The target is the delta subunit of coenzyme F420-reducing hydrogenase from Methanomicrobiales.

Target sequence: MDGLFPEIIIAGVGNELFGDDGFGPVVIRALADYELPDNVKAMDVGLGGPHLIFSMLDPEVTKKLIIVDAMDFGGKPGDVTKIPADLLPEGRGERYMDAHSGNLLDPIGRLKGKMDIVIIGCQPGYIPAPDSEDFALELSPEVQGAVPKTVTVILQELES

Starting minibinder sequence: GRRRYLKRSLAHARKLYRDAQAAFQARKEIGPMSPELTEAFEDDIRYYKREAEEFDAQLKALQ

Structure prediction before any mutation:
Amino acid sequence: MDGLFPEIIIAGVGNELFGDDGFGPVVIRALADYELPDNVKAMDVGLGGPHLIFSMLDPEVTKKLIIVDAMDFGGKPGDVTKIPADLLPEGRGERYMDAHSGNLLDPIGRLKGKMDIVIIGCQPGYIPAPDSEDFALELSPEVQGAVPKTVTVILQELES
Amino acid sequence: GRRRYLKRSLAHARKLYRDAQAAFQARKEIGPMSPELTEAFEDDIRYYKREAEEFDAQLKALQ
Repeated sequence: MDGLFPEIIIAGVGNELFGDDGFGPVVIRALADYELPDNVKAMDVGLGGPHLIFSMLDPEVTKKLIIVDAMDFGGKPGDVTKIPADLLPEGRGERYMDAHSGNLLDPIGRLKGKMDIVIIGCQPGYIPAPDSEDFALELSPEVQGAVPKTVTVILQELES
Repeated sequence: GRRRYLKRSLAHARKLYRDAQAAFQARKEIGPMSPELTEAFEDDIRYYKREAEEFDAQLKALQ
């Protein structure tokens, strides 16, 4: 099983066409500039859904899942927080995640007893409404500024 | 508008349903899965099937 399944997965979630909802994928791309340990896999999930994550894990080997996403936790835009997934209230963050991002937490709930699941969330400043005709293709300045510190939080989490 | 939003959402839910089924099958071919992982895949597949049905019903109701 060496190299077939990672011990740690870092998953970036969100839609880059919708402003600050692109935070997760942008962070994953920033991680590409780092040499991660061989037991760690970073994944740009985007809008792909939880099956992409499930394809790359085995609960007997994969012990940690780090999810990176835009999240409304009542902070200021660009604030970064780290929350164990089992502490999230049901339905929190649905307004700022597309339907597929918000449902990631329900399917991974089956795995909470088998692995450590942590969400690293950034407070968004702007996400267009789901039915908007307008796209926003870049992160707001505040959320863009959060990318380097989020990378630092991720790298620290790998030592836990 | 709403009709265009529902059309895009339906197409996306149908794509995720097919992709989740394919991923589940591909993962089975790698080797045995724990019951928890199997159930997680099945929940994901059921969710997108239901979501596609709900978007389709809403789109038809706009007729």

All structures and outcomes here are computed predictions, not measurements.

Does the binder change L16M/Y48F strengthen or weaken the predicted complex with the target?

Result: It does neither. In the binder's first helix, M16 rests against target G48 just as the leucine does. In the second helix, F48 keeps the tyrosine's packing with target P50, so the hydroxyl seems dispensable in this setting. Binder D43 also picks up packing against target R110, to no overall benefit. The starting sequence remains the working design, on which changes are made until a variant improves on it.

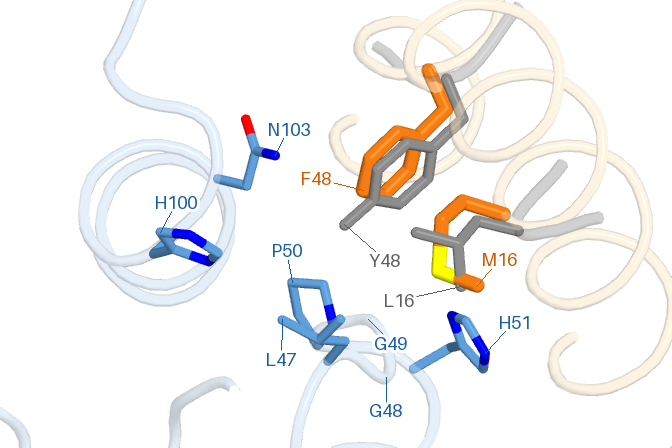
L16M and Y48F near target G48, P50 and N103, with old side chains in gray, new ones in orange and target residues in blue. Dashes in these pictures mark polar contacts in a single prediction; the description keeps to bonds found in a majority of the models.

Briefly, what does I30Q/E51R do to binding?

Result: It has essentially no predicted effect. In the first helix, I30 lies against target F5, whereas Q30 only grazes target M1, F5 and S55. Binder position 51, in the second helix, makes no lasting contact with either charge. The isoleucine's small hydrophobic contact appears to add little, and neither change is kept.

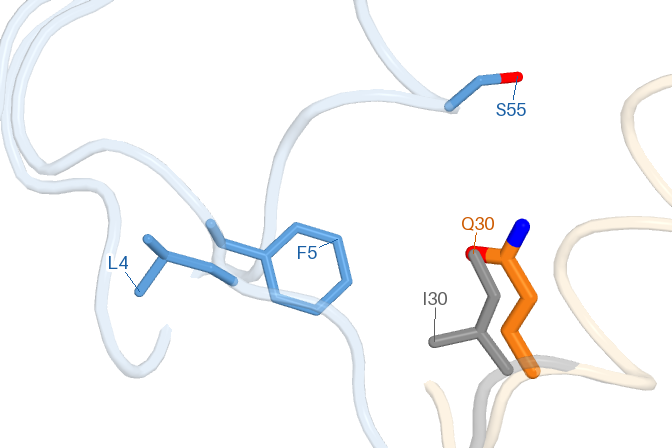
I30Q beside target L4, F5 and S55.

How does predicted affinity respond to D19Y/E36K?

Result: It falls sharply. In the working design, D19 in the first helix touches target H51, and E36 in the second lies against target K114. The variant cannot be placed reliably on the target, so its contacts are unknown. K36 may be repelled by the target lysine, or the bulky Y19 may crowd the histidine, but the two effects cannot be separated.

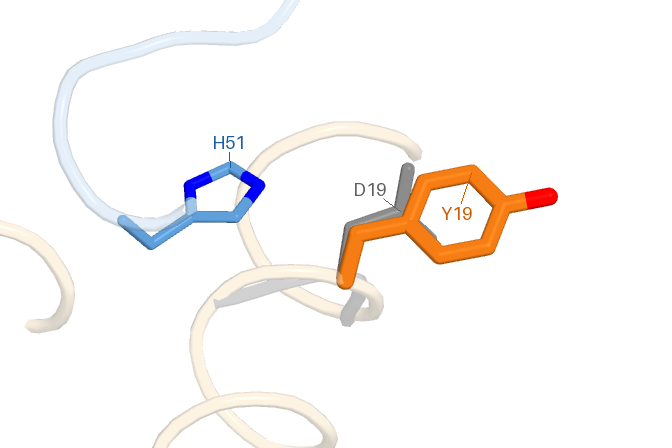
D19Y beside target H51, with the variant overlaid on the working design's pose.

Is the H12Q variant predicted to be a stronger binder?

Result: No, it is expected to bind about as well. H12, in the first helix, sits against target L47 and H100 and hydrogen-bonds to the latter. Glutamine keeps only a light touch on target L47, while binder D44 gains contact with target P107. Either the histidine's contacts are worth little or the new packing offsets their loss. The working design keeps H12.

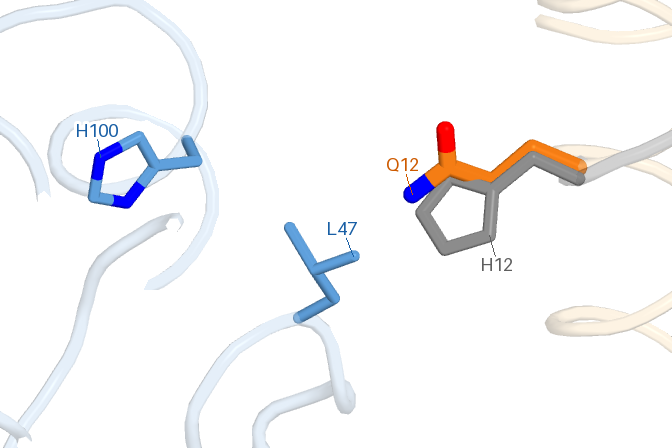
H12Q with target L47 and H100.

Does A40S/E51S strengthen or weaken the modelled complex?

Result: It weakens it greatly, leaving no dependable binding pose. A40, in the second helix, nestles against target F54 and R110, while binder E51 has no steady partner on the target. Burying a serine hydroxyl beside an aromatic ring could be costly, since it must shed water to fit there. That makes A40S the likelier cause, although it is not tested alone.

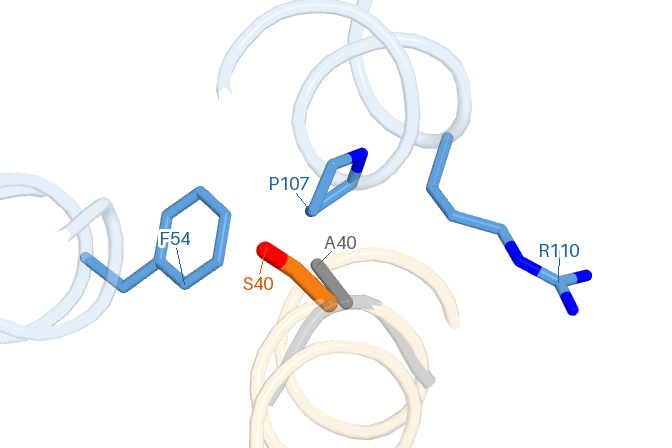
A40S near target F54, P107 and R110, with the variant overlaid on the working design's pose.

In brief, how does Y5F/D43Q affect binding?

Result: It impairs predicted binding. In the first helix, the binder's new phenylalanine meets target P130 and D131 just as the tyrosine does. In the second, Q43 replaces the aspartate's salt bridge to target R110 with a hydrogen bond and adds packing against target D106 and P107. Losing the charge pair plausibly costs more than these contacts return, though Y5F may share the blame.

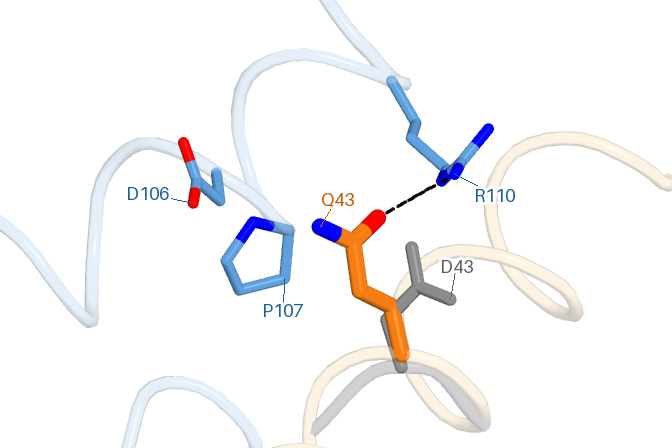
D43Q among target D106, P107 and R110.

What happens to predicted affinity with L37E?

Result: It drops steeply. L37, in the second helix, fits into a hydrophobic patch formed by target F54, L57 and P59. With glutamate there, no trustworthy arrangement of the complex emerges. This single change accounts for the loss, probably because it removes nonpolar packing and brings a charge to a surface poorly suited to one.

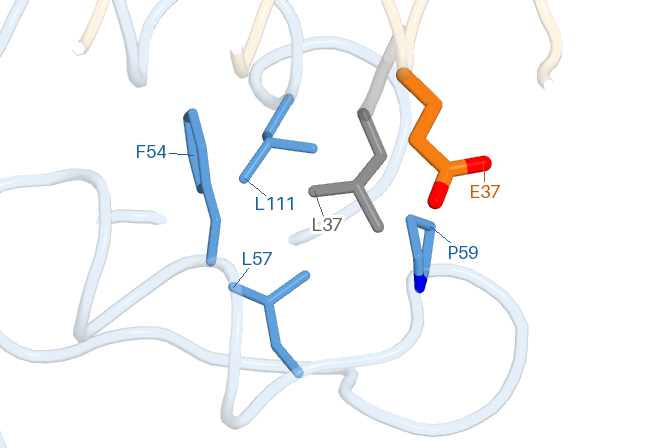
L37E with target F54, L57, P59 and L111.

Is the G1Y variant expected to bind more strongly?

Result: No, it is a weaker binder in the prediction. G1, in the loop at the binder's N-terminus, makes a backbone hydrogen bond to target E133. Y1 loses that bond and only brushes target D131. Glycine's flexibility may let the chain end approach the target in a way that a large aromatic residue does not.

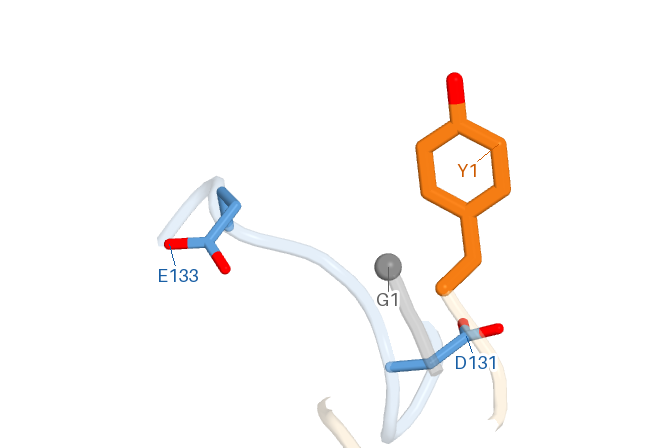
G1Y near target D131 and E133.

Does E39D make the predicted complex stronger or weaker?

Result: Neither. At this second-helix position, aspartate preserves both the packing and the salt bridge with target R110, and binder D44 gains contact with target P107. The long, flexible arginine can presumably reach either acid, so one methylene makes little difference. E39 stays in the working design.

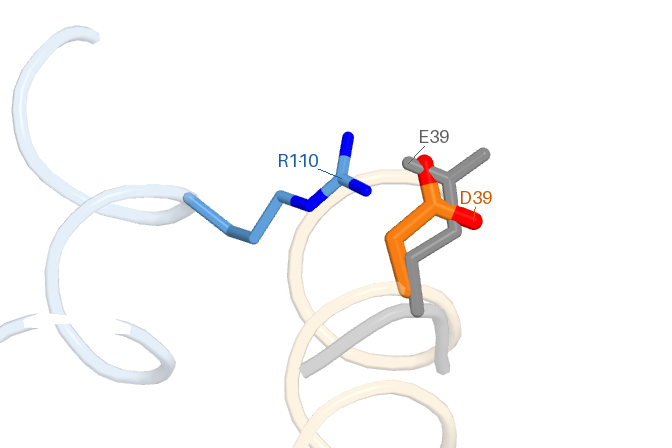
E39D next to target R110.

Briefly, what does A20D/R27K mean for binding?

Result: It impairs modelled binding, and the variant's position on the target is uncertain. Both sites are in the first helix. A20 sits against target H51, while R27 lies along target F5 and S55 and hydrogen-bonds to the backbone of target L57. Aspartate may be too large or polar for the alanine's place, and lysine may not reproduce the contacts of arginine's broad guanidinium group. Either or both could explain the loss.

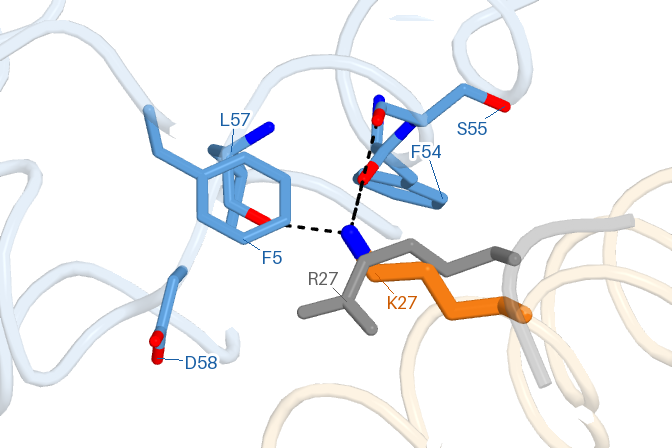
R27K with target F5, S55 and L57.

How does predicted affinity change with L16M/D44E?

Result: It rises. M16 keeps the leucine's contact with target G48. In the second helix, D44 touches target P50 and hydrogen-bonds to both the backbone and the side chain of target H51. E44 retains all of this and adds packing against target H51 and P107, although binder Y48 loses its contact with target P50. The longer acid seems to fill the site better while preserving the hydrogen bonds. It is the likelier contributor, since L16M brings no gain alongside Y48F, but neither change is isolated. Both enter the working design.

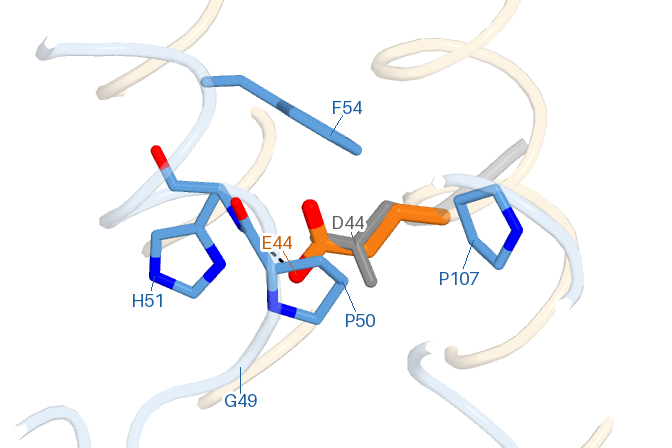
D44E among target P50, H51, F54 and P107.

Is I30Q on its own predicted to give a stronger binder?

Result: No, computed binding is about the same. In the current working design, I30 only skims target L4 and F5, and Q30 is similarly loose beside target F5 and S55. With neither side chain well engaged, there seems little to gain or lose, and isoleucine stays.

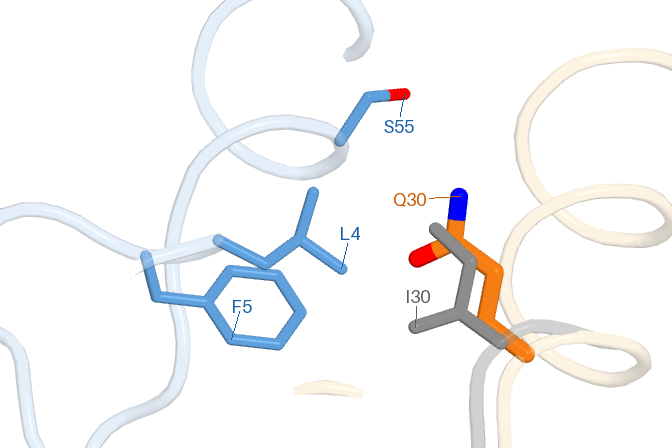
I30Q near target L4, F5 and S55.

Does G31A strengthen or weaken the computed complex?

Result: It strengthens it. G31, in the loop between the helices, has no persistent target contact, but alanine's methyl group reaches target M1 and F5. Binder I30 also settles against target L4, while binder L37 gives up a contact with target L111. The added nonpolar packing may explain the gain, and alanine could also make the loop less floppy. G31A joins the working design.

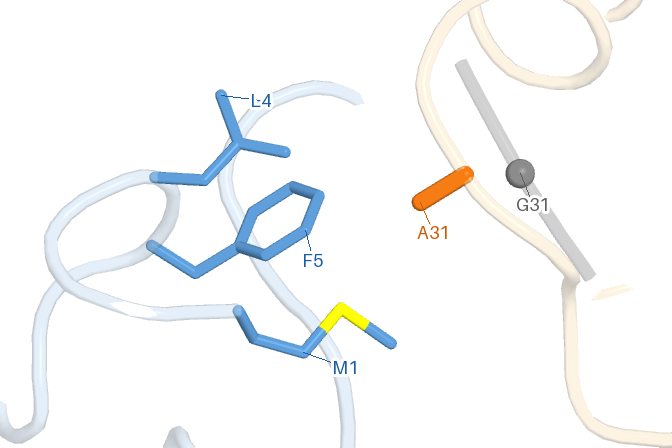
G31A with target M1, L4 and F5.

In short, what does D19L/E36V do to binding?

Result: It has no appreciable predicted effect. Binder position 19 only grazes target H51 as either aspartate or leucine. V36 keeps the glutamate's contact with target K114 and adds target P59, R110 and L111. The extra packing may be balanced by the loss of a negative charge near the lysine. The variant is not kept, but it suggests that the earlier D19Y/E36K loss owes more to the residues introduced than to the acids removed.

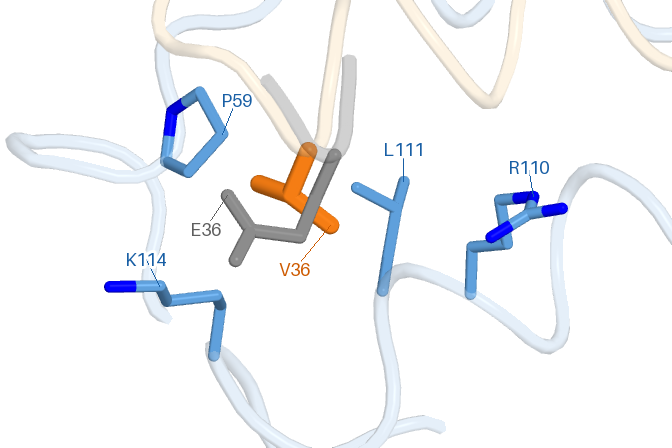
E36V among target P59, R110, L111 and K114.

What becomes of predicted affinity with I30Q/Q58E?

Result: It rises. I30 rests on target L4, whereas Q30 rests on target F5. Binder position 58, in the second helix, has no stable target contact before or after. Elsewhere, binder Y48 gains packing and a hydrogen bond with target N103. I30Q brings no gain in its earlier variants, so the benefit could come from Q58E, from Q30 now having A31 beside it, or from the combination. The contacts do not settle this. Both changes are carried forward.

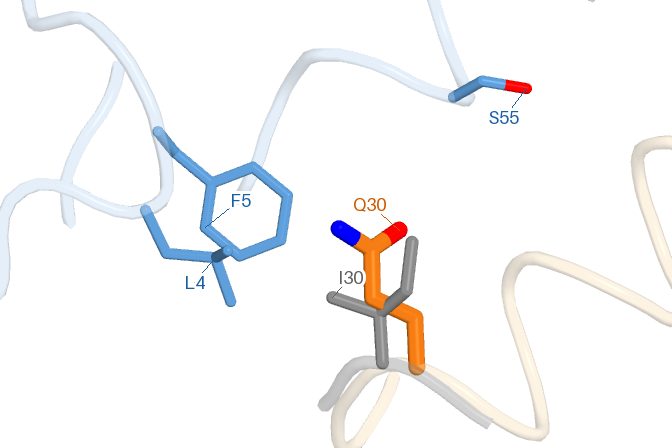
I30Q shown with target L4, F5 and S55.

Is the A20G variant modelled as a stronger binder?

Result: No, it is predicted to be weaker. A20 presses its methyl group against target H51, which glycine hardly reaches. Binder E44 gains contact with target G49, but this does not make up the difference. Glycine probably leaves a small gap at the interface and may also destabilize the first helix.

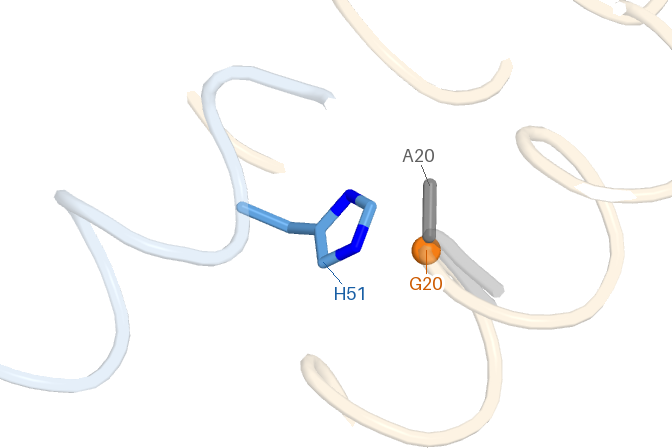
A20G beside target H51.

How does A20L/Y47D alter predicted affinity?

Result: It falls a long way, and no binding pose can be assigned with confidence. Leucine may be too bulky for the space that A20 occupies against target H51. In the second helix, Y47 covers target G102 and N103, and a short, charged aspartate is unlikely to replace that broad ring. Each change is a plausible cause, and neither is kept.

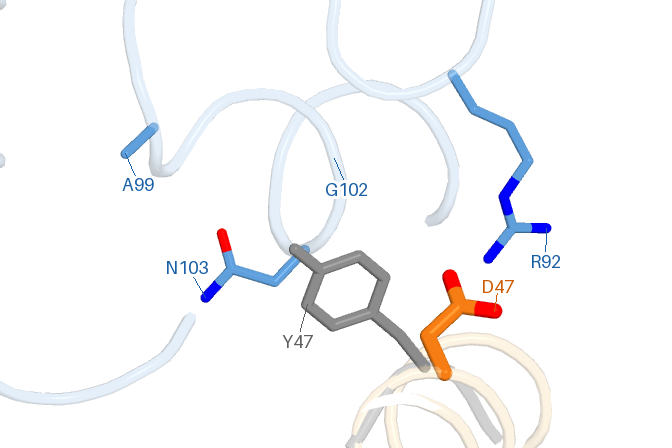
Y47D near target R92, A99, G102 and N103, with the variant overlaid on the working design's pose.

The best design overall carries L16M/I30Q/G31A/D44E/Q58E. It is predicted to bind far better than the starting design, and its interface is modelled with confidence.

Final minibinder sequence: GRRRYLKRSLAHARKMYRDAQAAFQARKEQAPMSPELTEAFEDEIRYYKREAEEFDAELKALQ

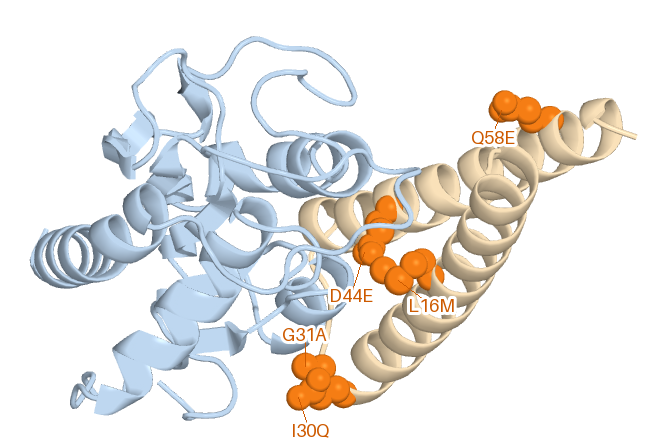
The whole final complex, with the target in pale blue, the binder in pale orange and side chains that differ from the start as orange spheres.

What does this target want from a binder?

The predictions favor two helices that fit closely around target H51 and F54. Binder L37 supplies a hydrophobic side chain for the patch at target F54, L57 and P59, and binder F41, which is never varied, spans target H51 and F54. Small nonpolar residues suit the close approaches: A20 against target H51 and, less certainly, A40 against target F54.

Around this core, the predictions favor an acid at binder position 44, probably best as glutamate, to hydrogen-bond with target H51. Acids at binder positions 39 and 43 pair with target R110, and either length serves at 39. Binder A31 adds useful packing near target F5, which binder R27 and Q30 also touch, while binder Y47 and Y48 cover target N103. Binder positions 12, 16, 19, 30, 36 and 48 each tolerate at least one substitution.

The predictions argue against a negative charge at binder position 37, glycine at 20 and tyrosine in place of G1. Paired changes give more tentative warnings against larger residues at 20, serine at 40, a neutral side chain at 43, lysine at 27 or 36, tyrosine at 19 and aspartate at 47. Extra contacts alone do not ensure better predicted binding, and the favored variants add theirs while preserving the hydrophobic core and the acids that engage target H51 and R110.